# Fitting a helical minibinder to the loops of CheD

This site on the probable chemoreceptor glutamine deamidase CheD, a bacterial protein, poses a mixed chemical problem. Much of it is loop, where greasy side chains lie beside exposed backbone groups, and the neighboring helices carry positive charges. A binder has to cover the nonpolar patches without leaving polar groups buried and unpaired.

Target sequence: MAQLICGVGDIVISNRPEDSIKTFALGSCVAVIFYAPELKIAGMAHVALPDSTVNVRKAEQKPGYFADTAISHLIRKLKGMGIKKNGQIWIKLAGGANMLDRNGQFSIGKRNVLAIRKHLWRFKLGAIAEDVGFNYSRTVSVCVNNGKIVITSPGRSPKVL

Starting binder, 92 residues: DNSLYIIALIASYFMTIFQQTGEPLDYREFLRYGREFYRREFLDDDEDEEEEEEEIREFFDENPERFRRFYEIYRRAVRRYRRRRRRRRRRQ

Modelled complex:
């Protein structure tokens, strides 16, 4: 059994049924989680910031770091793996917390979620479930065999998404 | 100015770590670990050490008011979280 770690800015994909893909604690970052049930392909992008113009060099090296480049790179990768139609996958989101309890434009978590939704919609995709926002961190895993997503947080019961 | 978003990310990351560890940073630690975070996340491994230090110096030394502001925001968030955890424990 292998547990693959999806660190900040990583895009991790597996078709090995014994694998799971896990983040460690998400604060304002968002896990974009996808699953292709017929092909048994699971993946995760760990998005930190909404817009790649913040650091173009980082976006070139790690396109998963920013919502705009993460979504376009993920779509290209899925097509290369034989996913031809949007109906072959589902997408779920987790994270995007307001860790600093700030309203408005400095809520990085909210801005990440909004940016991710925007870029998914440009590719005619949308999340079918989300566990986003609030003010607590989340640790997220997805099982490649069945697409099951488990979310844990300090002092809270585990949740299945 | 994109530096504000990076500083907010750093502060949010440290609040996330605090929720996992229970150990908040003082201001000196906030700046020191913030520099380490910036080097790890935004600087290229193949840059020479002198260029890296100049970029870090420019970013951190040219934003001192913003770093202090976000440190204060971070410490307020730490205090609010501790109050929430104490209330949950009393109900149990």
């Amino acid at each position: 059994m292998a547990q693959l770690i999806c660190g900040v800015g990583d895009i991790v994909i597996s078709n090995r049924p014994e694998d799971s893909i896990k983040t460690f604690a998400l604060g304002s970052c968002v896990a974009v989680i996808f699953y292709a049930p017929e092909l048994k392909i699971a993946g995760m992008a760990h998005v930190a910031l909404p817009d790649s113009t913040v650091n173009v060099r980082k976006a070139e090296q790690k396109p998963g770091y920013f919502a705009d480049t993460a979504i376009s790179h993920l779509i290209r990768k899925l097509k290369g793996m034989g996913i031809k139609k949007n109906g072959q996958i589902w997408i779920k989101l987790a994270g995007g917390a307001n860790m600093l309890d700030r309203n408005g434009q400095f809520s990085i978590g909210k801005r990440n979620v909004l940016a991710i939704r925007k870029h998914l919609w440009r590719f005619k995709l949308g999340a079918i479930a989300e566990d986003v926002g609030f003010n607590y961190s989340r640790t997220v895993s997805v099982c490649v065999n069945n697409g099951k997503i488990v979310i844990t947080s300090p002092g809270r019961s585990p949740k299945v998404l | 100015d994109n530096s504000l978003y990076i500083i907010a990310l750093i502060a949010s990351y440290f609040m996330t770590i605090f929720q996992q560890t229970g150990e908040p940073l003082d201001y000196r630690e906030f700046l020191r670990y913030g520099r380490e975070f910036y080097r790890r996340e935004f600087l290229d491994d193949d840059e020479d050490e002198e260029e890296e230090e100049e970029e870090i110096r420019e970013f951190f030394d040219e934003n001192p008011e913003r770093f202090r502001r976000f440190y204060e925001i971070y410490r307020r968030a730490v205090r609010r979280y501790r109050r929430r955890r104490r209330r949950r424990r009393r109900r149990q």

Every structure and binding outcome here comes from computation, with nothing measured at the bench. Each mutant is built on the incumbent, the best design so far, and compared with it. Swaps are always in the binder, and target residues are marked as CheD's.

## Leu4→Phe/Met15→Leu/Thr16→Ala/Phe42→Val

On helix 1, Leu4 rests against CheD's Phe106, Met15 against its Met99, and Thr16 against its Ala25 and Gly27. Phe42, on helix 2, covers CheD's Leu49, Asn55 and Tyr65. This mutant's affinity is estimated to be lower than the incumbent's.

Phe4 keeps its partner and Leu15 adds CheD's Leu100, but Ala16 loses Gly27, and Val42 retains only a backbone hydrogen bond to CheD's Asn55. Lost aromatic packing is a plausible cause, though the swaps cannot be separated.

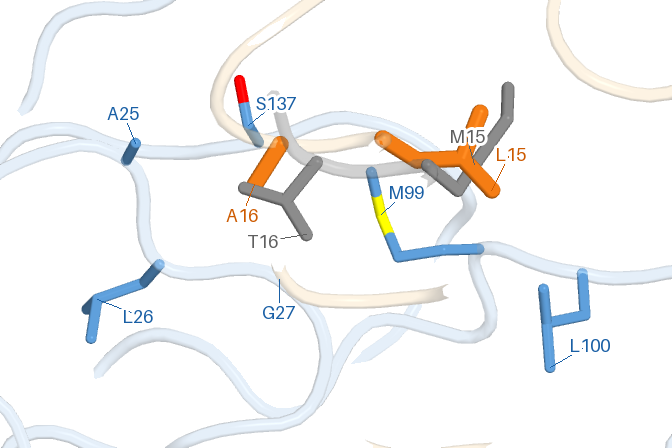
Thr16→Ala and Met15→Leu near CheD's Ala25, Gly27, Met99 and Leu100, with old side chains gray, new ones orange and target residues blue. Dashes in these pictures mark polar contacts in a single prediction; the text counts only contacts that most of the models share.

## Thr16→Asn/Gln19→Arg/Leu43→Tyr/Arg69→Tyr

Near Thr16, Gln19 packs against CheD's Met99 and Tyr136 and hydrogen-bonds to its Asn135 backbone and Ser137. Leu43 and Arg69 only graze the target. Grafting these swaps onto the incumbent is predicted to loosen its grip sharply.

Asn16 bonds to CheD's Ala25 backbone, but Arg19 gives up its Tyr136 and Ser137, and the binder's Gln20 loses its contacts too. An amide both donates and accepts hydrogen bonds, whereas arginine is a longer donor, which may fit this loop poorly.

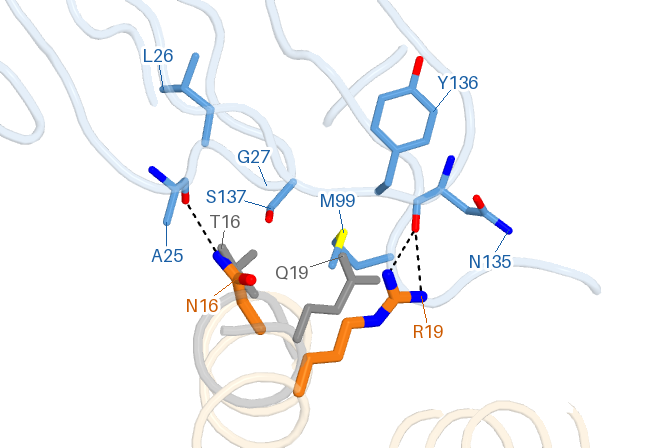
Gln19→Arg and Thr16→Asn with CheD's Ala25, Met99, Asn135, Tyr136 and Ser137.

## Phe42→Tyr/Glu47→Leu/Arg69→Lys/Ala77→Gly

Phe42 covers the patch around CheD's Tyr65, and Glu47, in a binder loop, forms a salt bridge with CheD's Arg57. On helix 3, Arg69 brushes CheD's Phe106 and Ala77 meets its Leu100. If these swaps are introduced, binding is expected to weaken.

Tyr42 bonds to CheD's Val54 backbone but leaves its Leu49 and Tyr65, and the other new residues make no lasting contact. The lost packing, the broken salt bridge and glycine's poor helix propensity could each contribute.

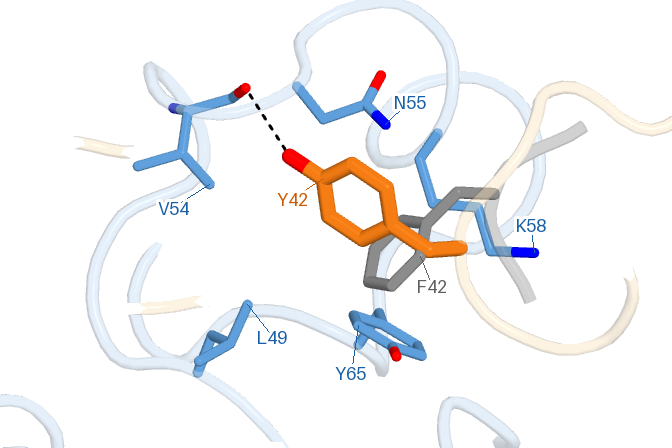
Phe42→Tyr among CheD's Leu49, Val54, Asn55 and Tyr65.

## Leu9→Ile/Glu41→Ala/Arg80→Gln/Tyr81→Leu

Leu9 sits against CheD's Leu49, and Glu41 hydrogen-bonds to its Lys58 and Tyr65. Arg80 binds CheD's Leu100 backbone and pairs with its Asp101, while Tyr81 skims its Pro154. With these swaps present, the modelled hold loosens greatly.

Ile9 adds CheD's Ile108, but Gln80 forfeits both the salt bridge and the backbone bond, and Ala41 loses CheD's Lys58. The binder's Ser12 also releases CheD's Ser28. Polar losses at separate sites probably outweigh the extra packing.

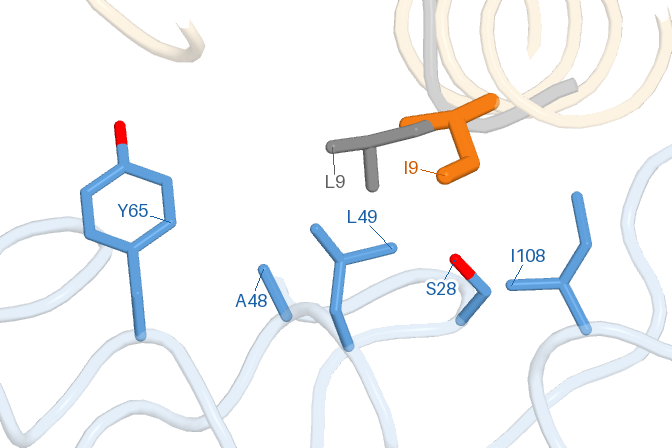
Leu9→Ile near CheD's Ser28, Leu49, Tyr65 and Ile108.

## Asn2→Ile/Phe37→Ile/Phe70→Met/Arg85→Gln

Asn2 touches CheD's Val54 and Phe70 its Leu100, while Phe37 and Arg85 are marginal. The predicted interaction is essentially undisturbed by these swaps.

Ile2 and Ile37 make no stable contact, and Met70 trades CheD's Leu100 for its Phe106. A flexible hydrophobic side chain seems an adequate stand-in at 70, at least in this company.

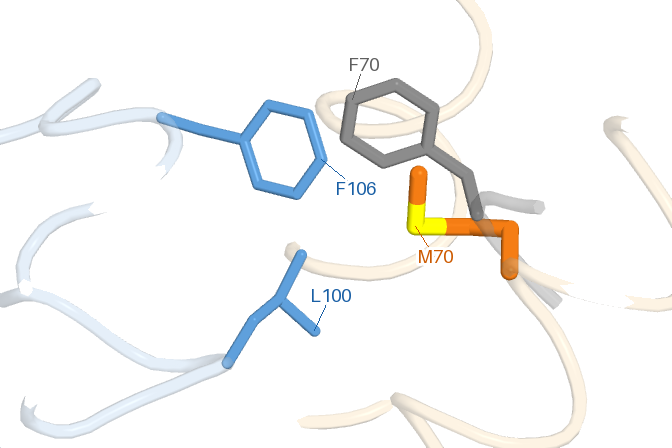
Phe70→Met beside CheD's Leu100 and Phe106.

## Arg85→Met

Arg85, late in helix 3, lightly touches CheD's Pro154 and Gly155. The swap likely leaves complex formation unaffected, according to the prediction.

Met85 makes the same faint contacts while a few polar links shift elsewhere. The charge at this edge appears dispensable.

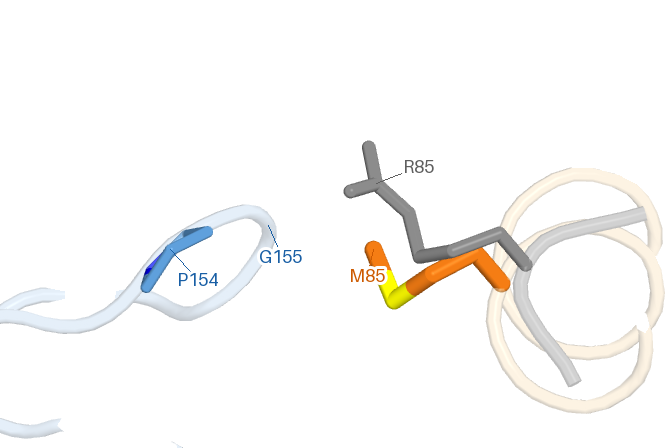
Arg85→Met next to CheD's Pro154 and Gly155.

## Tyr5→Gln

Tyr5, on helix 1, lies against CheD's Val54, Ile108 and Arg111 and hydrogen-bonds to the arginine. The mutant's affinity is estimated to be higher than the incumbent's, and it becomes the new incumbent.

Gln5 keeps the packing and hydrogen bond with CheD's Arg111 but sheds the other contacts. This lone swap earns the credit, though the contacts do not explain the gain. Perhaps a slimmer polar side chain seats more easily beside the arginine.

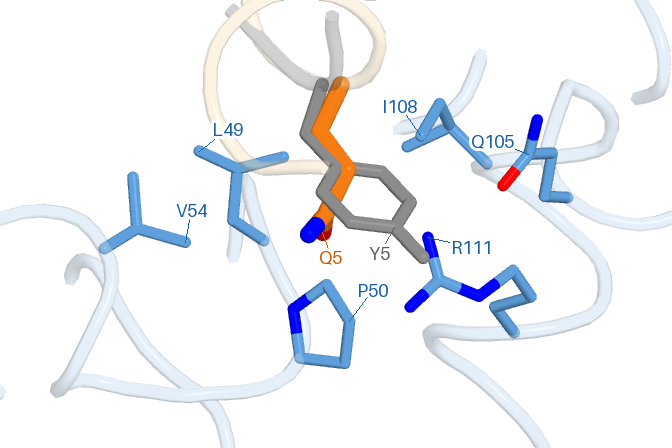
Tyr5→Gln with CheD's Val54, Ile108 and Arg111.

## Asn2→Lys/Met15→Ala/Phe70→Tyr/Arg84→Glu

In the new incumbent, Asn2 contacts CheD's Val54, Met15 its Met99, Phe70 its Leu100 and Phe106, and Arg84 its Asn135. Grafting on these swaps leaves the computed grip about unchanged.

Lys2 adds a bond to CheD's Thr53 backbone, Ala15 still reaches its Met99, Tyr70 keeps its Leu100, and Glu84 bonds to its Asn135. Each position retains a partner, which may explain the tolerance of even a charge reversal.

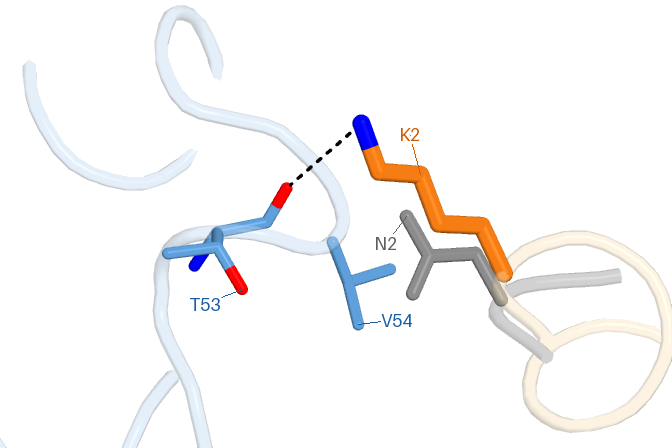
Asn2→Lys beside CheD's Thr53 and Val54.

## Met15→Asp/Phe42→Glu/Phe70→Tyr/Ile73→Leu

Met15 and Phe70 lie on CheD's loop from Met99 to Phe106, as does Ile73, against its Leu100 and Arg102. Phe42 now packs with CheD's Asn55 and Tyr65. If these swaps go in, binding is predicted to weaken drastically.

No reliable binding mode emerges, so new contacts are unknown. Tyr70 has already been tolerated, and suspicion falls on the acids at 15 and 42, since stripping water from a carboxylate to place it on a nonpolar surface is costly.

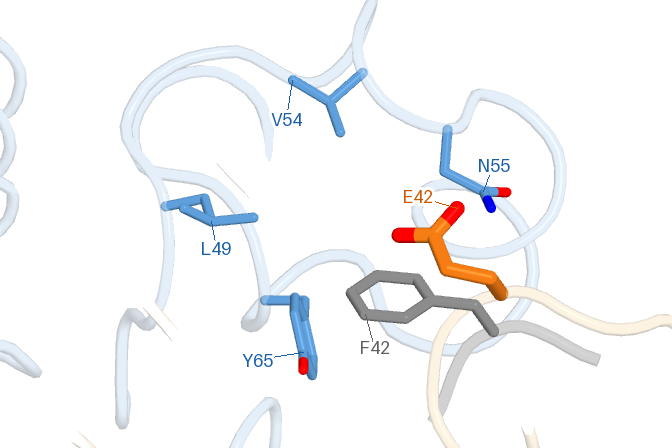
Phe42→Glu, laid onto the incumbent's pose, near CheD's Leu49, Asn55 and Tyr65.

## Gln5→Phe/Gln19→Tyr/Tyr74→Thr/Arg88→Tyr

Gln5 bonds to CheD's Arg111, and Gln19 to its Asn135 and Ser137. Tyr74 grazes CheD's Leu100, and Arg88 sits near its like-charged Arg156. With these swaps in place, the hold is expected to loosen severely.

The model cannot place this mutant with confidence. A rigid ring at 19 is unlikely to reproduce the amide's bonds, though the other swaps may share the blame.

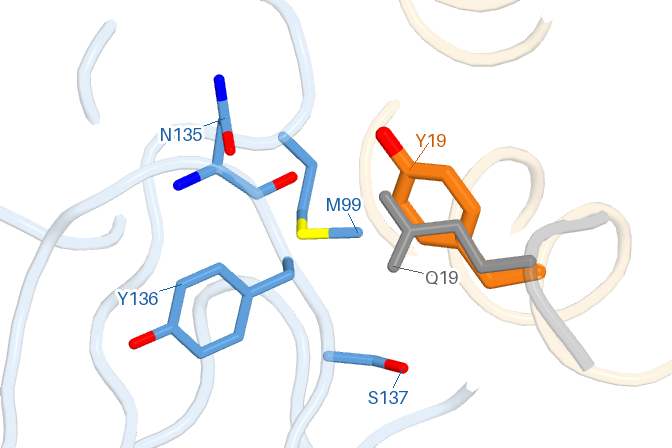
Gln19→Tyr, superposed on the incumbent's pose, with CheD's Met99, Asn135, Tyr136 and Ser137.

## Asn2→Lys

Asn2 leans on CheD's Val54 from the start of helix 1. The swap leaves the modelled interaction largely undisturbed.

Lys2 keeps that contact and bonds to CheD's Thr53 backbone, while the binder's Gln5 and Asp44 lose hydrogen bonds. An added bond at a helix tip need not bring a net gain.

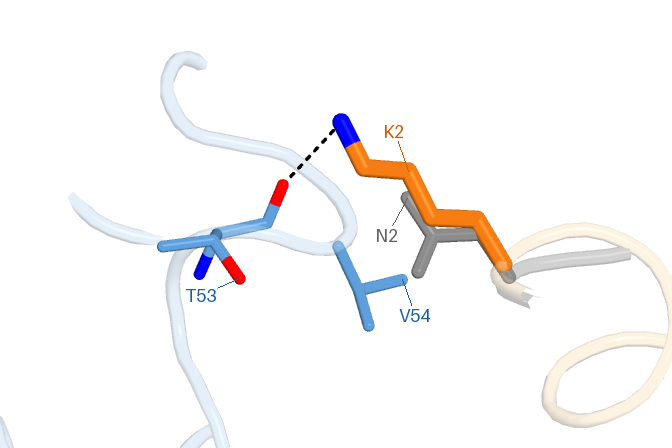
Asn2→Lys with CheD's Thr53 and Val54.

## Ala11→Gly/Phe42→Leu/Arg84→Pro/Arg88→Ile

Ala11 nestles against CheD's Leu100, and Phe42 against its Asn55 and Tyr65. Arg84 and Arg88 lie by CheD's Asn135 and Arg156. The prediction is that these swaps likely disfavor complex formation.

Gly11 scarcely reaches its partner, Leu42 keeps only a backbone bond to CheD's Asn55, and positions 84 and 88 disengage. Phenylalanine's packing is again missing, and glycine and proline may also destabilize their helices.

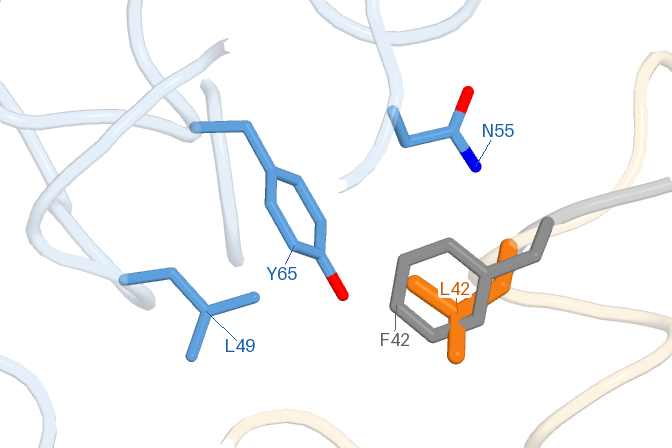
Phe42→Leu near CheD's Leu49, Asn55 and Tyr65.

## Asp44→Asn

Asp44, in the loop after helix 2, forms a salt bridge with CheD's Arg57 and a hydrogen bond with its Gln61. The mutant's estimated affinity is close to the incumbent's.

Asn44 merely rests against the arginine, while the binder's Arg84 gains a salt bridge to CheD's Asp101. Either that compensates, or the original links are worth little in competition with water.

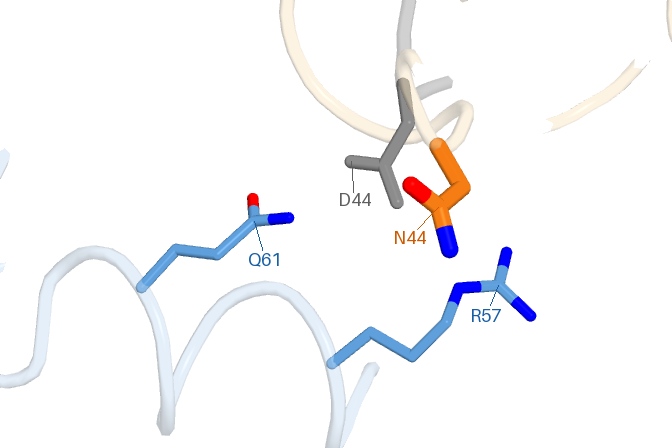
Asp44→Asn beside CheD's Arg57 and Gln61.

## Leu4→Trp/Thr16→Ala/Asp44→Phe/Tyr81→Phe

Leu4 contacts CheD's Phe106, Thr16 its Ala25 and Gly27, and Asp44 its Arg57 and Gln61, while Tyr81 is peripheral. Grafting these onto the incumbent is predicted to leave its grip much the same.

Trp4 spreads onto CheD's Ile108 and Arg111, and Phe44 lies along its Arg57, Lys58 and Gln61, but Ala16 makes only glancing contact. Gains and losses may cancel, yet Thr16 is evidently replaceable here.

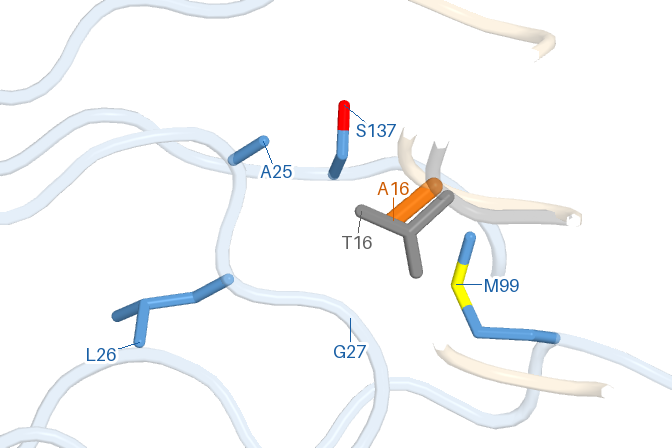
Thr16→Ala near CheD's Ala25, Leu26, Gly27, Met99 and Ser137.

## Leu4→Phe/Asp44→Trp/Ala77→Leu/Arg85→Asn

Leu4 and Ala77 meet CheD's Phe106 and Leu100, Asp44 binds its Arg57 and Gln61, and Arg85 skims its Pro154 and Gly155. If these swaps are made, computed binding weakens.

Phe4, Trp44 and Leu77 all keep their neighbors, though position 44 loses its polar bonds, so the contacts give no clear explanation. With glycine also appearing in a weaker mutant, position 77 may suit alanine's size best.

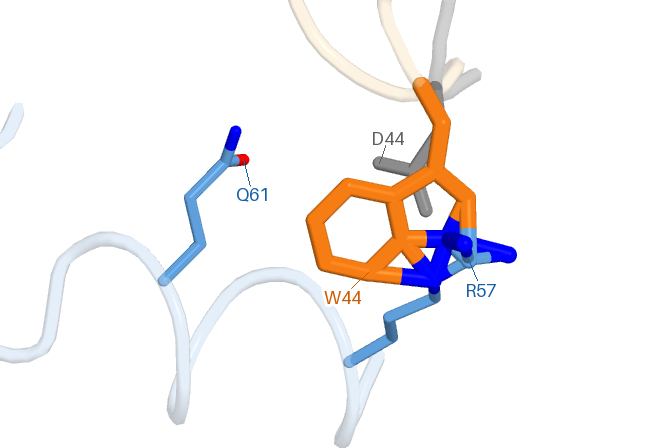
Asp44→Trp against CheD's Arg57 and Gln61.

## Asn2→Lys/Glu23→Arg/Asp44→Asn/Ile73→Leu

Asn2 touches CheD's Val54, Asp44 its Arg57 and Gln61, and Ile73 its Leu100 and Arg102. Glu23, in a loop, has no regular partner. With these swaps present, the predicted hold tightens, and this mutant becomes the incumbent.

Leu73 shifts to CheD's Phe106, Lys2 stays on its Val54, Asn44 loosens, and Arg23 remains unengaged. Lys2 and Asn44 are each neutral alone, pointing to Leu73, Arg23 or the combination. Leucine may pack better here, but it also appears in a much weaker mutant and is never isolated.

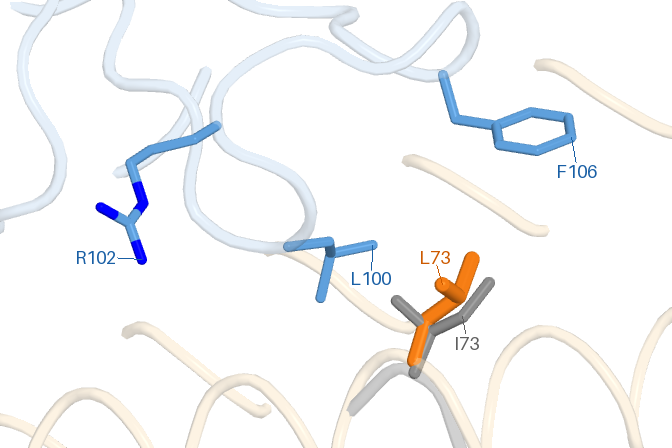
Ile73→Leu with CheD's Leu100, Arg102 and Phe106.

## Lys2→Tyr/Ala8→Leu/Gln19→Met/Glu41→Tyr

Lys2 and Ala8 contact CheD's Val54 and Ile108. Gln19 bonds to CheD's Asn135 and Ser137 backbone, and Glu41 to its Lys58 and Tyr65. These swaps badly undermine the predicted interaction.

Met19 keeps CheD's Tyr136 but none of the hydrogen bonds. Tyr2 and Tyr41 add contacts, while Leu8 moves to CheD's Phe106 and the binder's Leu4, Ile6 and Leu9 lose packing. Unpaired loop backbone and a crowded helix 1 are both plausible causes.

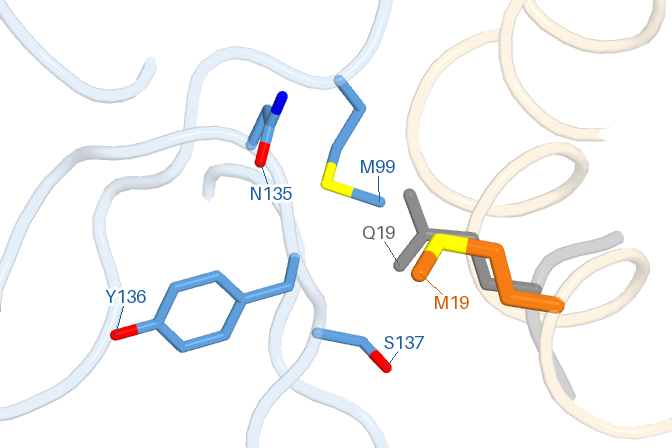
Gln19→Met near CheD's Met99, Asn135, Tyr136 and Ser137.

## The resulting design

The best design carries Asn2→Lys/Tyr5→Gln/Glu23→Arg/Asp44→Asn/Ile73→Leu. It is predicted to bind better than the start, with a confidently modelled interface.

Final sequence: DKSLQIIALIASYFMTIFQQTGRPLDYREFLRYGREFYRREFLNDDEDEEEEEEEIREFFDENPERFRRFYELYRRAVRRYRRRRRRRRRRQ

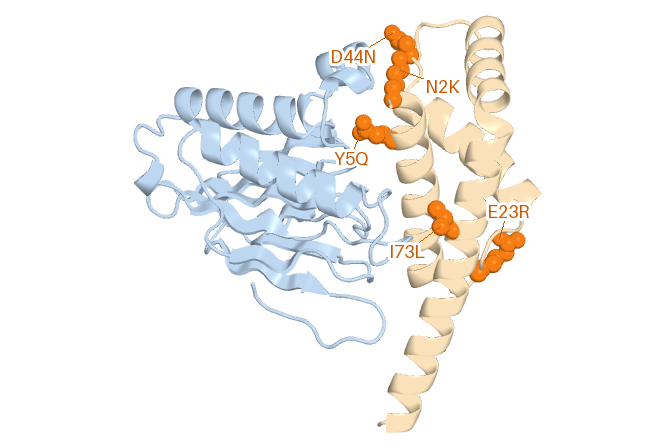
The whole final complex, with CheD pale blue, the binder pale orange and side chains that differ from the start as orange spheres.

## What CheD wants from a binder

The predictions favor a mostly nonpolar face on helix 1: Leu4 on CheD's Phe106, Ala8 on its Ile108, Leu9 on its Leu49, Ala11 on its Leu100 and an uncharged residue at 15 on its Met99. Helix 3 covers the same Leu100 and Phe106 with Phe70, Leu73 and a small Ala77. At 5, glutamine is preferred to tyrosine, although its bond to CheD's Arg111 is absent from the final model.

They also favor keeping Gln19, whose amide pairs with CheD's backbone at Asn135 and Ser137, and Phe42, whose ring packs against its Asn55 and Tyr65. Every mutant replacing either is predicted to bind more weakly, greatly so at 19, though always alongside other swaps. Thinner evidence supports Glu41 at CheD's Tyr65 and Arg80 at its Leu100 backbone.

Positions 2, 44 and 85 tolerate changes in charge. The predictions argue against acids on the nonpolar patches, glycine or proline within the helices, and trading backbone hydrogen bonds for bulk.